# Fitting a nanobody to a charged face of a DUF3006 protein

The site on this DUF3006 domain-containing protein from Bacillota posed a problem of mixed chemistry. Acidic and basic side chains lay among exposed hydrophobic ones, so a binder had to cover the greasy patches without leaving charged groups stranded from water. Every structure and outcome here was computed, and none rests on a binding measurement.

Target sequence: MKGIIDRFEENFAIIELEDKKMINIDKNIIPKKAKEGDVINIEGDIITLNEKERERLKKEIDELTEDMWKE

Starting nanobody (VHH): EVQLVESGGGLVKPGGSLRLSCAASHFSIEHARMAWFRQAPGKEREFVSAINTTGTTNYADSVKGRFTISRDNAKNSLYLQMNSLRAEDTAVYYCAAARLRLSLRISEYWGQGTLVTVSS

Backbone model:
């Protein structure tokens, strides 16, 4: 299952899931290099970065917003 | 909750410079399109500048060559360097962010603004 790290708190990260639900995941099981906005794969207690999906969403937001904020 | 907080506004004489900052919290700007808007008293909010996730910028014609937008992802902050300021640049300046959620919806976030007054 996929999620986006919405933000880090003191002891946990808040994750947005594909169905818009927000869950908390213990920081200790999240890869140390993970940042807010990164996409993660969630398989039980195994959390991995999904860099391919992160780059896809990054490109897509630029495309979808190309005409949004212009003169 | 996501917060965008602008700072650096103030009173400056024509021809002067100011640097605006927008600090983001509970939200990483790295994956968002970021922008500055401004609103003068009695006028509609207008576009000033935007910067996308790869660093490509665009500017309103009225500010080209005088204003520079930049981002610092490590500090999670957006900047607007304003040079050669004019009276018509007087406005409340707003930081804005757009990001794509996993649901493929675009979420927009706006700051509360910082006042820039250009006057003799």
């Amino acid at each position: 299952m996929k999620g986006i790290i919405d933000r880090f708190e003191e002891n946990f990260a808040i994750i947005e899931l594909e169905d818009k639900k927000m869950i908390n995941i213990d920081k200790n099981i999240i890869p140390k290099k993970a940042k807010e906005g990164d996409v993660i794969n969630i398989e039980g207690d195994i959390i991995t970065l999904n860099e391919k999906e992160r780059e896809r969403l990054k490109k897509e937001i630029d495309e979808l917003t190309e005409d949004m904020w212009k003169e | 909750e996501v917060q965008l907080v602008e700072s650096g506004g103030g009173l400056v004489k024509p021809g002067g410079s100011l640097r605006l900052s927008c600090a983001a919290s509970h939200f990483s700007i790295e994956h968002a399109r970021m922008a500055w808007f401004r609103q003068a008293p009695g006028k509609e909010r207008e576009f000033v500048s935007a910067i996308n996730t790869t660093g490509t910028t665009n500017y309103a014609d009225s500010v080209k060559g005088r204003f520079t937008i930049s981002r610092d992802n490590a500090k999670n902050s957006l900047y607007l360097q304003m040079n050669s300021l004019r009276a018509e640049d007087t406005a409340v300046y707003y930081c804005a962010a757009a990001r794509l959620r996993l649901s493929l919806r675009i979420s927009e976030y706006w700051g509360q603004g910082t006042l820039v007054t250009v006057s003799s």

Numbering runs sequentially along each chain and follows no antibody scheme. Every swap changed the nanobody, and each step was compared with the incumbent, the best design up to that point.

## CDR1 and CDR3 along the target's strands and loops

Step 1, p.Glu30Asp, shortened a CDR1 acid that only grazed target Lys35 and Lys58. It scored level with the incumbent and was not kept. Asp30 formed a salt bridge with target Arg54, perhaps too exposed to add much.

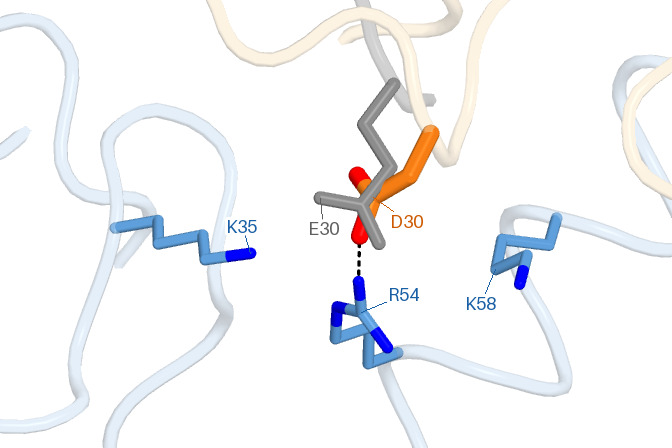
The p.Glu30Asp swap near target Lys35, Arg54 and Lys58, with the old side chain gray, the new one orange and target residues blue. Only one of the repeated predictions is pictured each time, with dashes for its possible hydrogen bonds; some don't hold up in repeat predictions, and the text doesn't count them.

Step 2 combined p.Arg101Gly and p.Ser103Lys in CDR3, where Arg101 had formed a salt bridge with target Glu16 and Ser103 had rested against target Lys20. The pair was predicted to be harmful. The modelled pose was too uncertain to read contacts from. Glycine may have loosened the loop, or the new lysine may have repelled Lys20, but neither swap was tested alone.

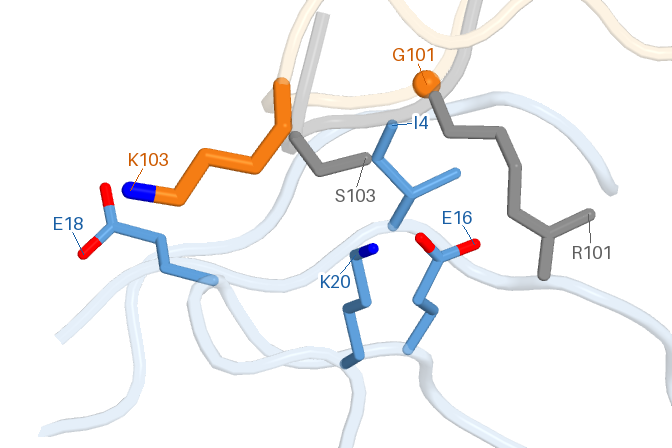
The p.Arg101Gly and p.Ser103Lys swaps with target Glu16 and Lys20.

In step 3, p.Ser28Tyr enlarged a CDR1 residue lying against target Glu36. The swap was predicted to be harmless, and the incumbent stayed. The ring leaned on target Lys35 while binder His26 picked up Glu36, apparently an even trade.

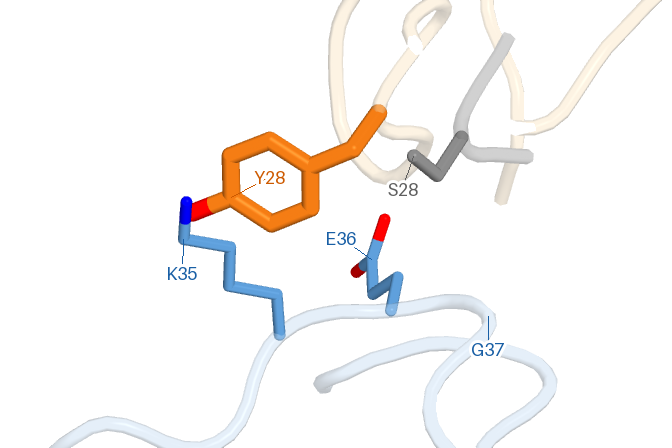
The p.Ser28Tyr swap with target Lys35 and Glu36.

Step 4, p.His31Tyr, replaced a CDR1 ring that touched target Gly37 and Arg54. It scored above the incumbent and was carried forward. Tyr31 kept those contacts, reached target Lys35 and Lys58, and hydrogen-bonded to Asp38. The longer side chain probably suited the site by laying its ring along the lysine stems and offering its hydroxyl to the acid.

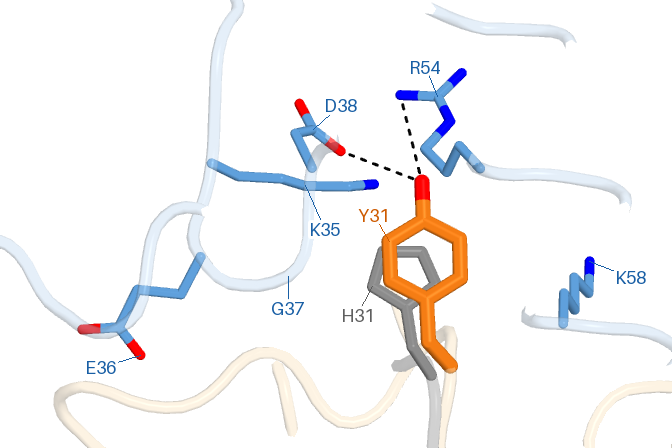
The p.His31Tyr swap with target Lys35, Gly37, Asp38, Arg54 and Lys58.

Step 5, p.Arg101Lys, changed the cation paired with target Glu16. It scored about the same and was set aside. Lys101 preserved both the packing and the salt bridge, suggesting that arginine's particular head group was unnecessary.

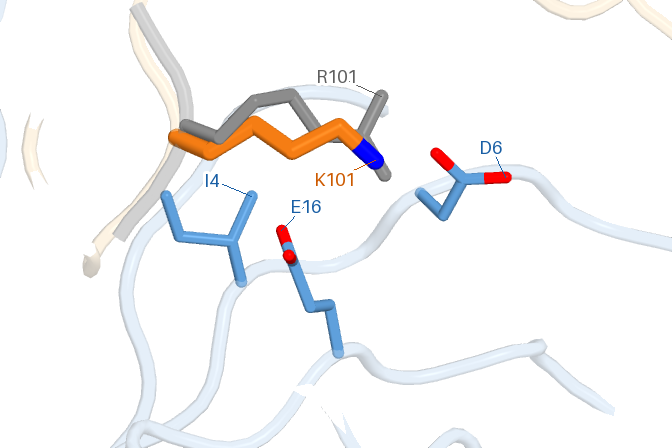
The p.Arg101Lys swap with target Ile4, Asp6 and Glu16.

## The helical face and the end of CDR1

In step 6, p.Leu100Trp enlarged a CDR3 residue nestled among target Leu57, Glu60, Ile61 and Leu64. It was predicted to be harmful. Trp100 retained only Ile61, which binder Ile106 no longer touched. The indole probably fitted the helix poorly, and new salt bridges from binder Glu30 did not compensate.

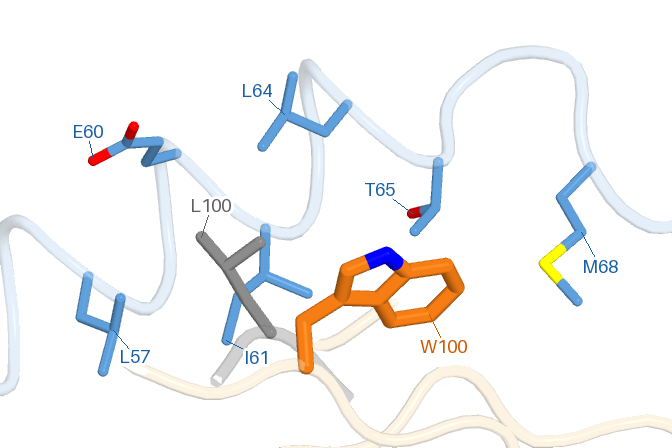
The p.Leu100Trp swap with target Leu57, Glu60, Ile61 and Leu64.

Step 7, p.Arg33His, altered a CDR1 residue lying against target Thr65 and Trp69. The variant scored level with the incumbent, which remained. His33 touched both residues and hydrogen-bonded to Thr65, so it seemed an adequate stand-in.

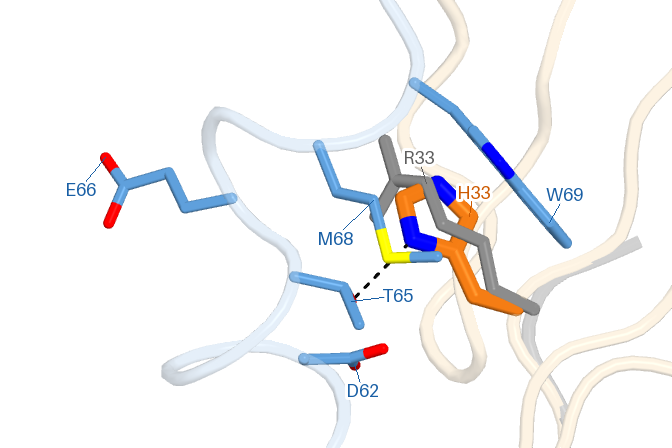
The p.Arg33His swap with target Thr65 and Trp69.

Step 8, p.Leu100Phe, returned to the leucine seated on target Leu57, Glu60, Ile61 and Leu64. It scored below the incumbent. Phe100 kept the hydrophobic partners but lost Glu60, while binder Leu102 and Ile106 left target Gly3 and Ile61, respectively. Both aromatic swaps suggested that a rigid ring here unsettled CDR3.

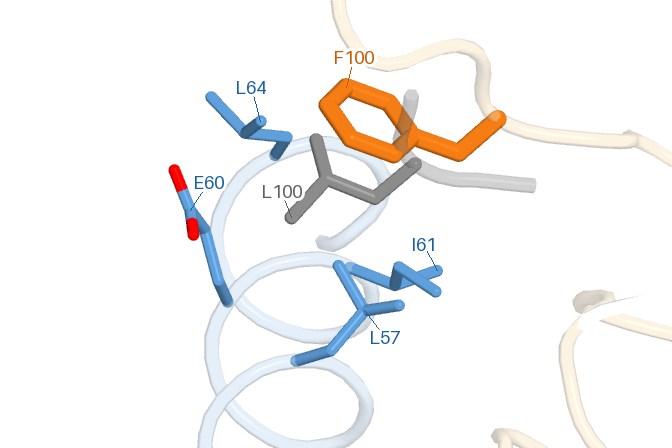
The p.Leu100Phe swap with target Leu57, Glu60, Ile61 and Leu64.

In step 9, p.Ala32Leu enlarged a CDR1 residue with no consistent target contact. It scored far above the incumbent and took its place. Leu32 made no lasting contact either. Elsewhere, the backbone of binder Glu1 gained a hydrogen bond to target Asp6, while binder Arg99 lost its salt bridge there. The contacts did not explain so large a gain, though leucine may have braced the loop from within.

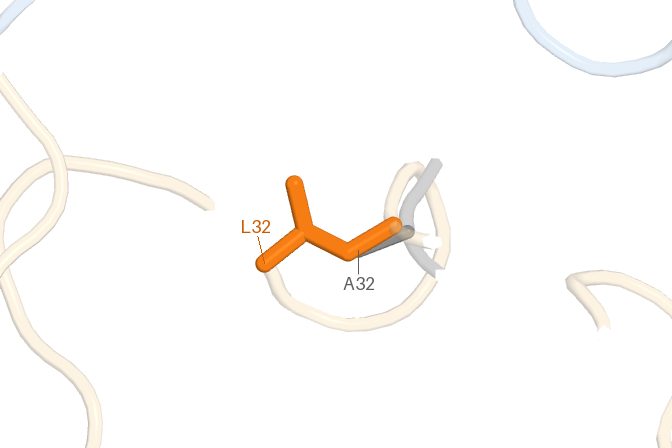
The p.Ala32Leu swap, with no target residue near enough to draw.

Step 10 joined p.Glu30Asp with p.Arg33Lys. In the incumbent, Glu30 paired with target Lys35, while Arg33 hydrogen-bonded to target Thr65 and touched Trp69. The combination was predicted to be helpful, and both swaps were kept. Asp30 held the salt bridge, and Lys33 bonded to the backbone of target Thr65 and Met68 while staying against Trp69. Lysine's compact amine may have suited those carbonyls, but the credit could not be divided, since Asp30 had been tested alone only in an earlier background.

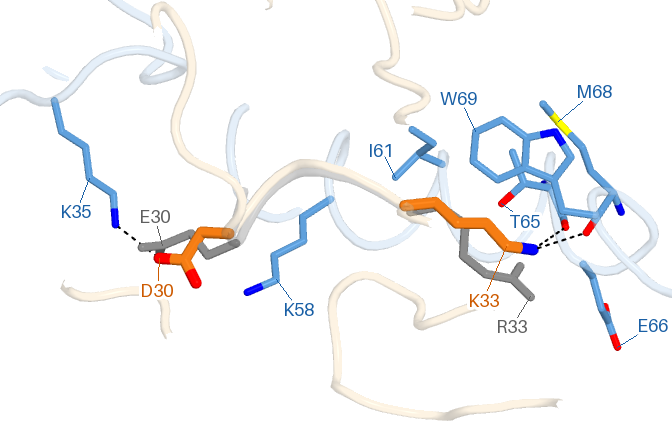
The p.Glu30Asp and p.Arg33Lys swaps with target Lys35, Thr65, Met68 and Trp69.

## CDR2 at target Asp62

Step 11, p.Thr53Ile, replaced a residue that touched and hydrogen-bonded to both target Asp62 and Lys58, bonding to the latter's backbone. It scored far below the incumbent. Ile53 lay against target Lys58 and Ile61 and kept its own backbone bond to Asp62, but the side-chain hydrogen bonds vanished. Putting hydrocarbon in place of a hydroxyl beside an acid was the likely cost.

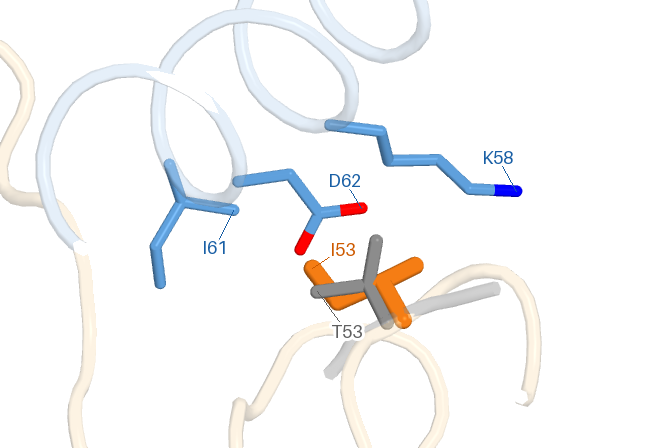
The p.Thr53Ile swap with target Lys58, Ile61 and Asp62.

Step 12, p.Thr53Ser, removed the methyl group from that same threonine beside target Lys58 and Asp62. It was predicted to be harmless but was not adopted. Ser53 preserved the hydrogen bonds, pointing to the hydroxyl as the part that mattered.

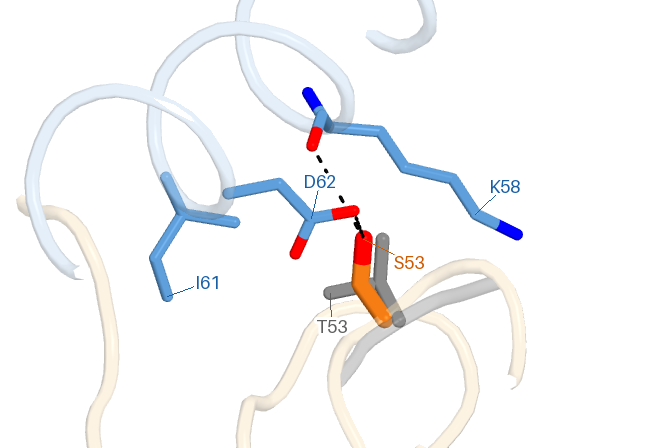
The p.Thr53Ser swap with target Lys58, Ile61 and Asp62.

In step 13, p.Thr54Ala trimmed a neighbor that only brushed target Asp62. It scored on a par with the incumbent, which stayed. Ala54 bonded to Asp62 through its backbone, so the threonine side chain appeared dispensable.

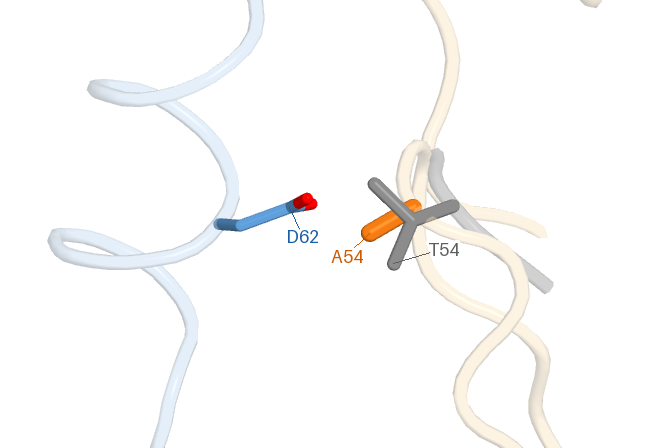
The p.Thr54Ala swap with target Asp62.

## The start of CDR1 and the flanks of the other loops

Step 14, p.His26Glu, changed a CDR1 residue that rested on target Arg7 and bonded through its backbone to target Glu36. The swap was predicted to be harmful. Glu26 still touched Arg7 but lost the hydrogen bond, possibly because the nearby target acids Asp6 and Glu36 repelled it.

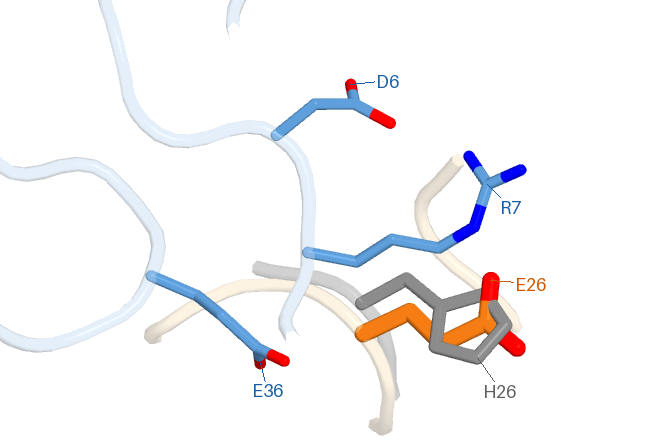
The p.His26Glu swap with target Asp6, Arg7 and Glu36.

Step 15, p.Arg101Asn, removed the CDR3 charge paired with target Glu16. It scored about level and was not kept. Asn101 made only glancing contacts, while binder Leu102 reached target Val39 and binder Ser103 bonded to the backbone of target Glu18. The salt bridge thus seemed replaceable, and its loss alone was unlikely to explain step 2.

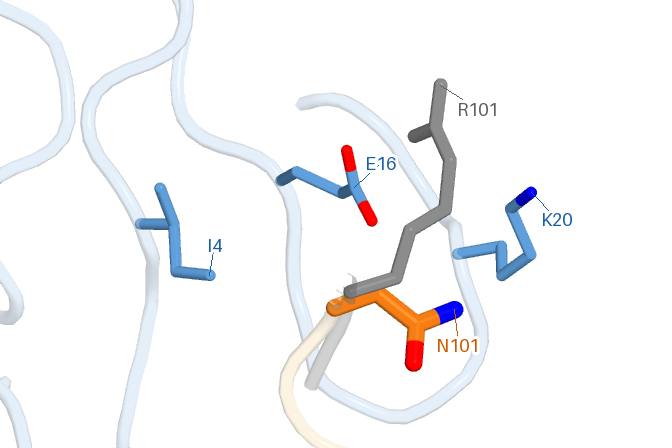
The p.Arg101Asn swap with target Ile4, Glu16 and Lys20.

In step 16, p.Leu104Tyr altered a CDR3 residue that skimmed target Arg56, Leu57 and Glu60. It was predicted to be harmless, leaving the incumbent in place. Tyr104 settled against these residues and hydrogen-bonded to Arg56. The added contact may only have repaid the cost of displacing water from charged groups.

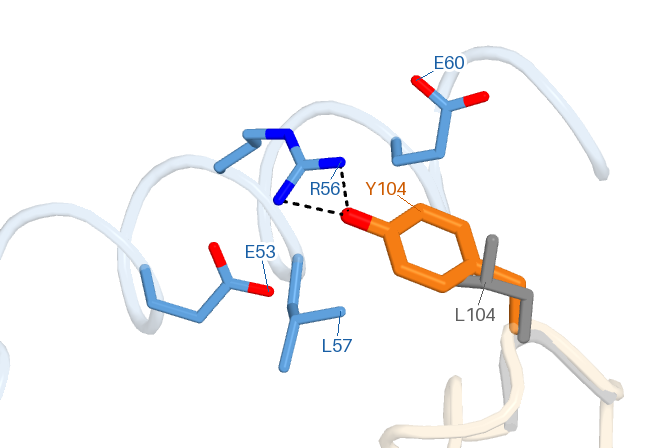
The p.Leu104Tyr swap with target Arg56, Leu57 and Glu60.

Step 17, p.Tyr59His, exchanged a CDR2 ring that scarcely reached target Glu71. It scored much like the incumbent and was set aside. His59 stayed just as marginal, which probably explained the indifference.

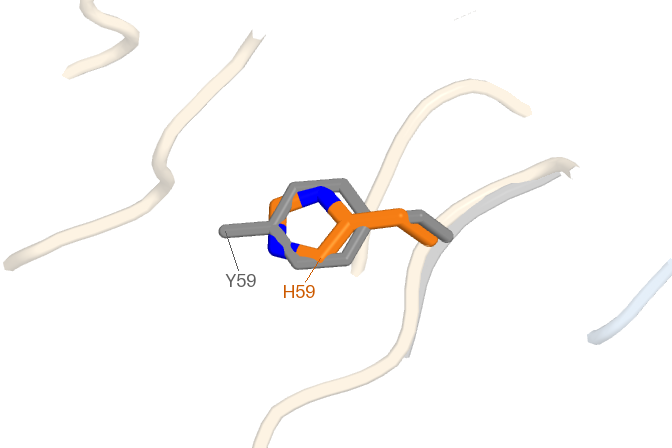
The p.Tyr59His swap, with no target residue near enough to draw.

Step 18, p.His26Gly, stripped the side chain from the residue engaging target Arg7 and Glu36. It scored below the incumbent. Gly26 merely grazed target Asp6 and Glu36, and binder Glu1 lost its bond to Asp6. Both replacements at position 26 forfeited the backbone bond to Glu36, suggesting that histidine helped hold this stretch in position.

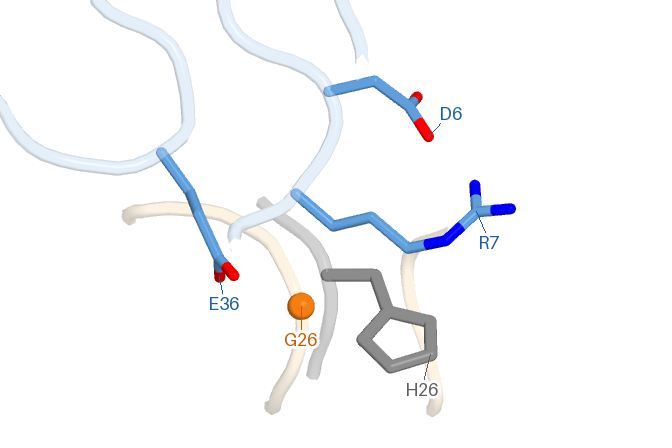
The p.His26Gly swap with target Asp6, Arg7 and Glu36.

In step 19, p.Phe27Val shrank a CDR1 residue that covered target Ile4 and Gly37 and bonded through its backbone to Glu36. It was predicted to be very harmful. Val27 hardly reached Glu36 and Gly37, and binder Ser28 lost its hold on target Lys35 and Glu36. Valine was probably too short to fill the space and anchor the adjoining backbone.

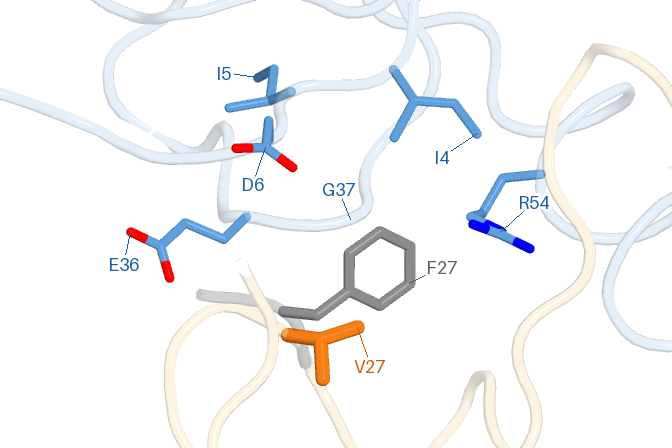
The p.Phe27Val swap with target Ile4, Glu36 and Gly37.

## The interface as a whole

The best design carried p.Glu30Asp, p.His31Tyr, p.Ala32Leu and p.Arg33Lys. It scored far above the start, and its interface was predicted with confidence.

Final nanobody: EVQLVESGGGLVKPGGSLRLSCAASHFSIDYLKMAWFRQAPGKEREFVSAINTTGTTNYADSVKGRFTISRDNAKNSLYLQMNSLRAEDTAVYYCAAARLRLSLRISEYWGQGTLVTVSS

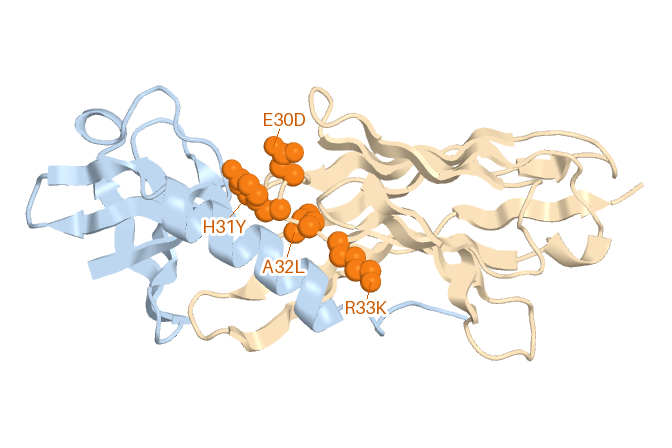
The final complex, with the target pale blue, the binder pale orange and side chains that differ from the start as orange spheres.

The predictions favored a binder whose CDR1 fitted closely around target Lys35 to Asp38, with histidine at 26, phenylalanine at 27 and tyrosine at 31. They strongly preferred leucine to alanine at 32, although it made no steady target contact, and they favored Asp30 and Lys33 as a pair. Against the target's helical face, they called for a small hydroxyl side chain at binder position 53 and leucine at 100. Binder Ala35, Phe37, Phe47, Ala96 and Ala98 surrounded target Trp69, but their preferences went untested.

Binder positions 28, 54, 59, 101 and 104 tolerated the single swaps tried, and extra contacts there brought no predicted gain. The changes to avoid were aromatic rings at 100, a hydrophobic side chain in place of the hydroxyl at 53, a short side chain at 27, an acid or glycine at 26, and Gly101 together with Lys103.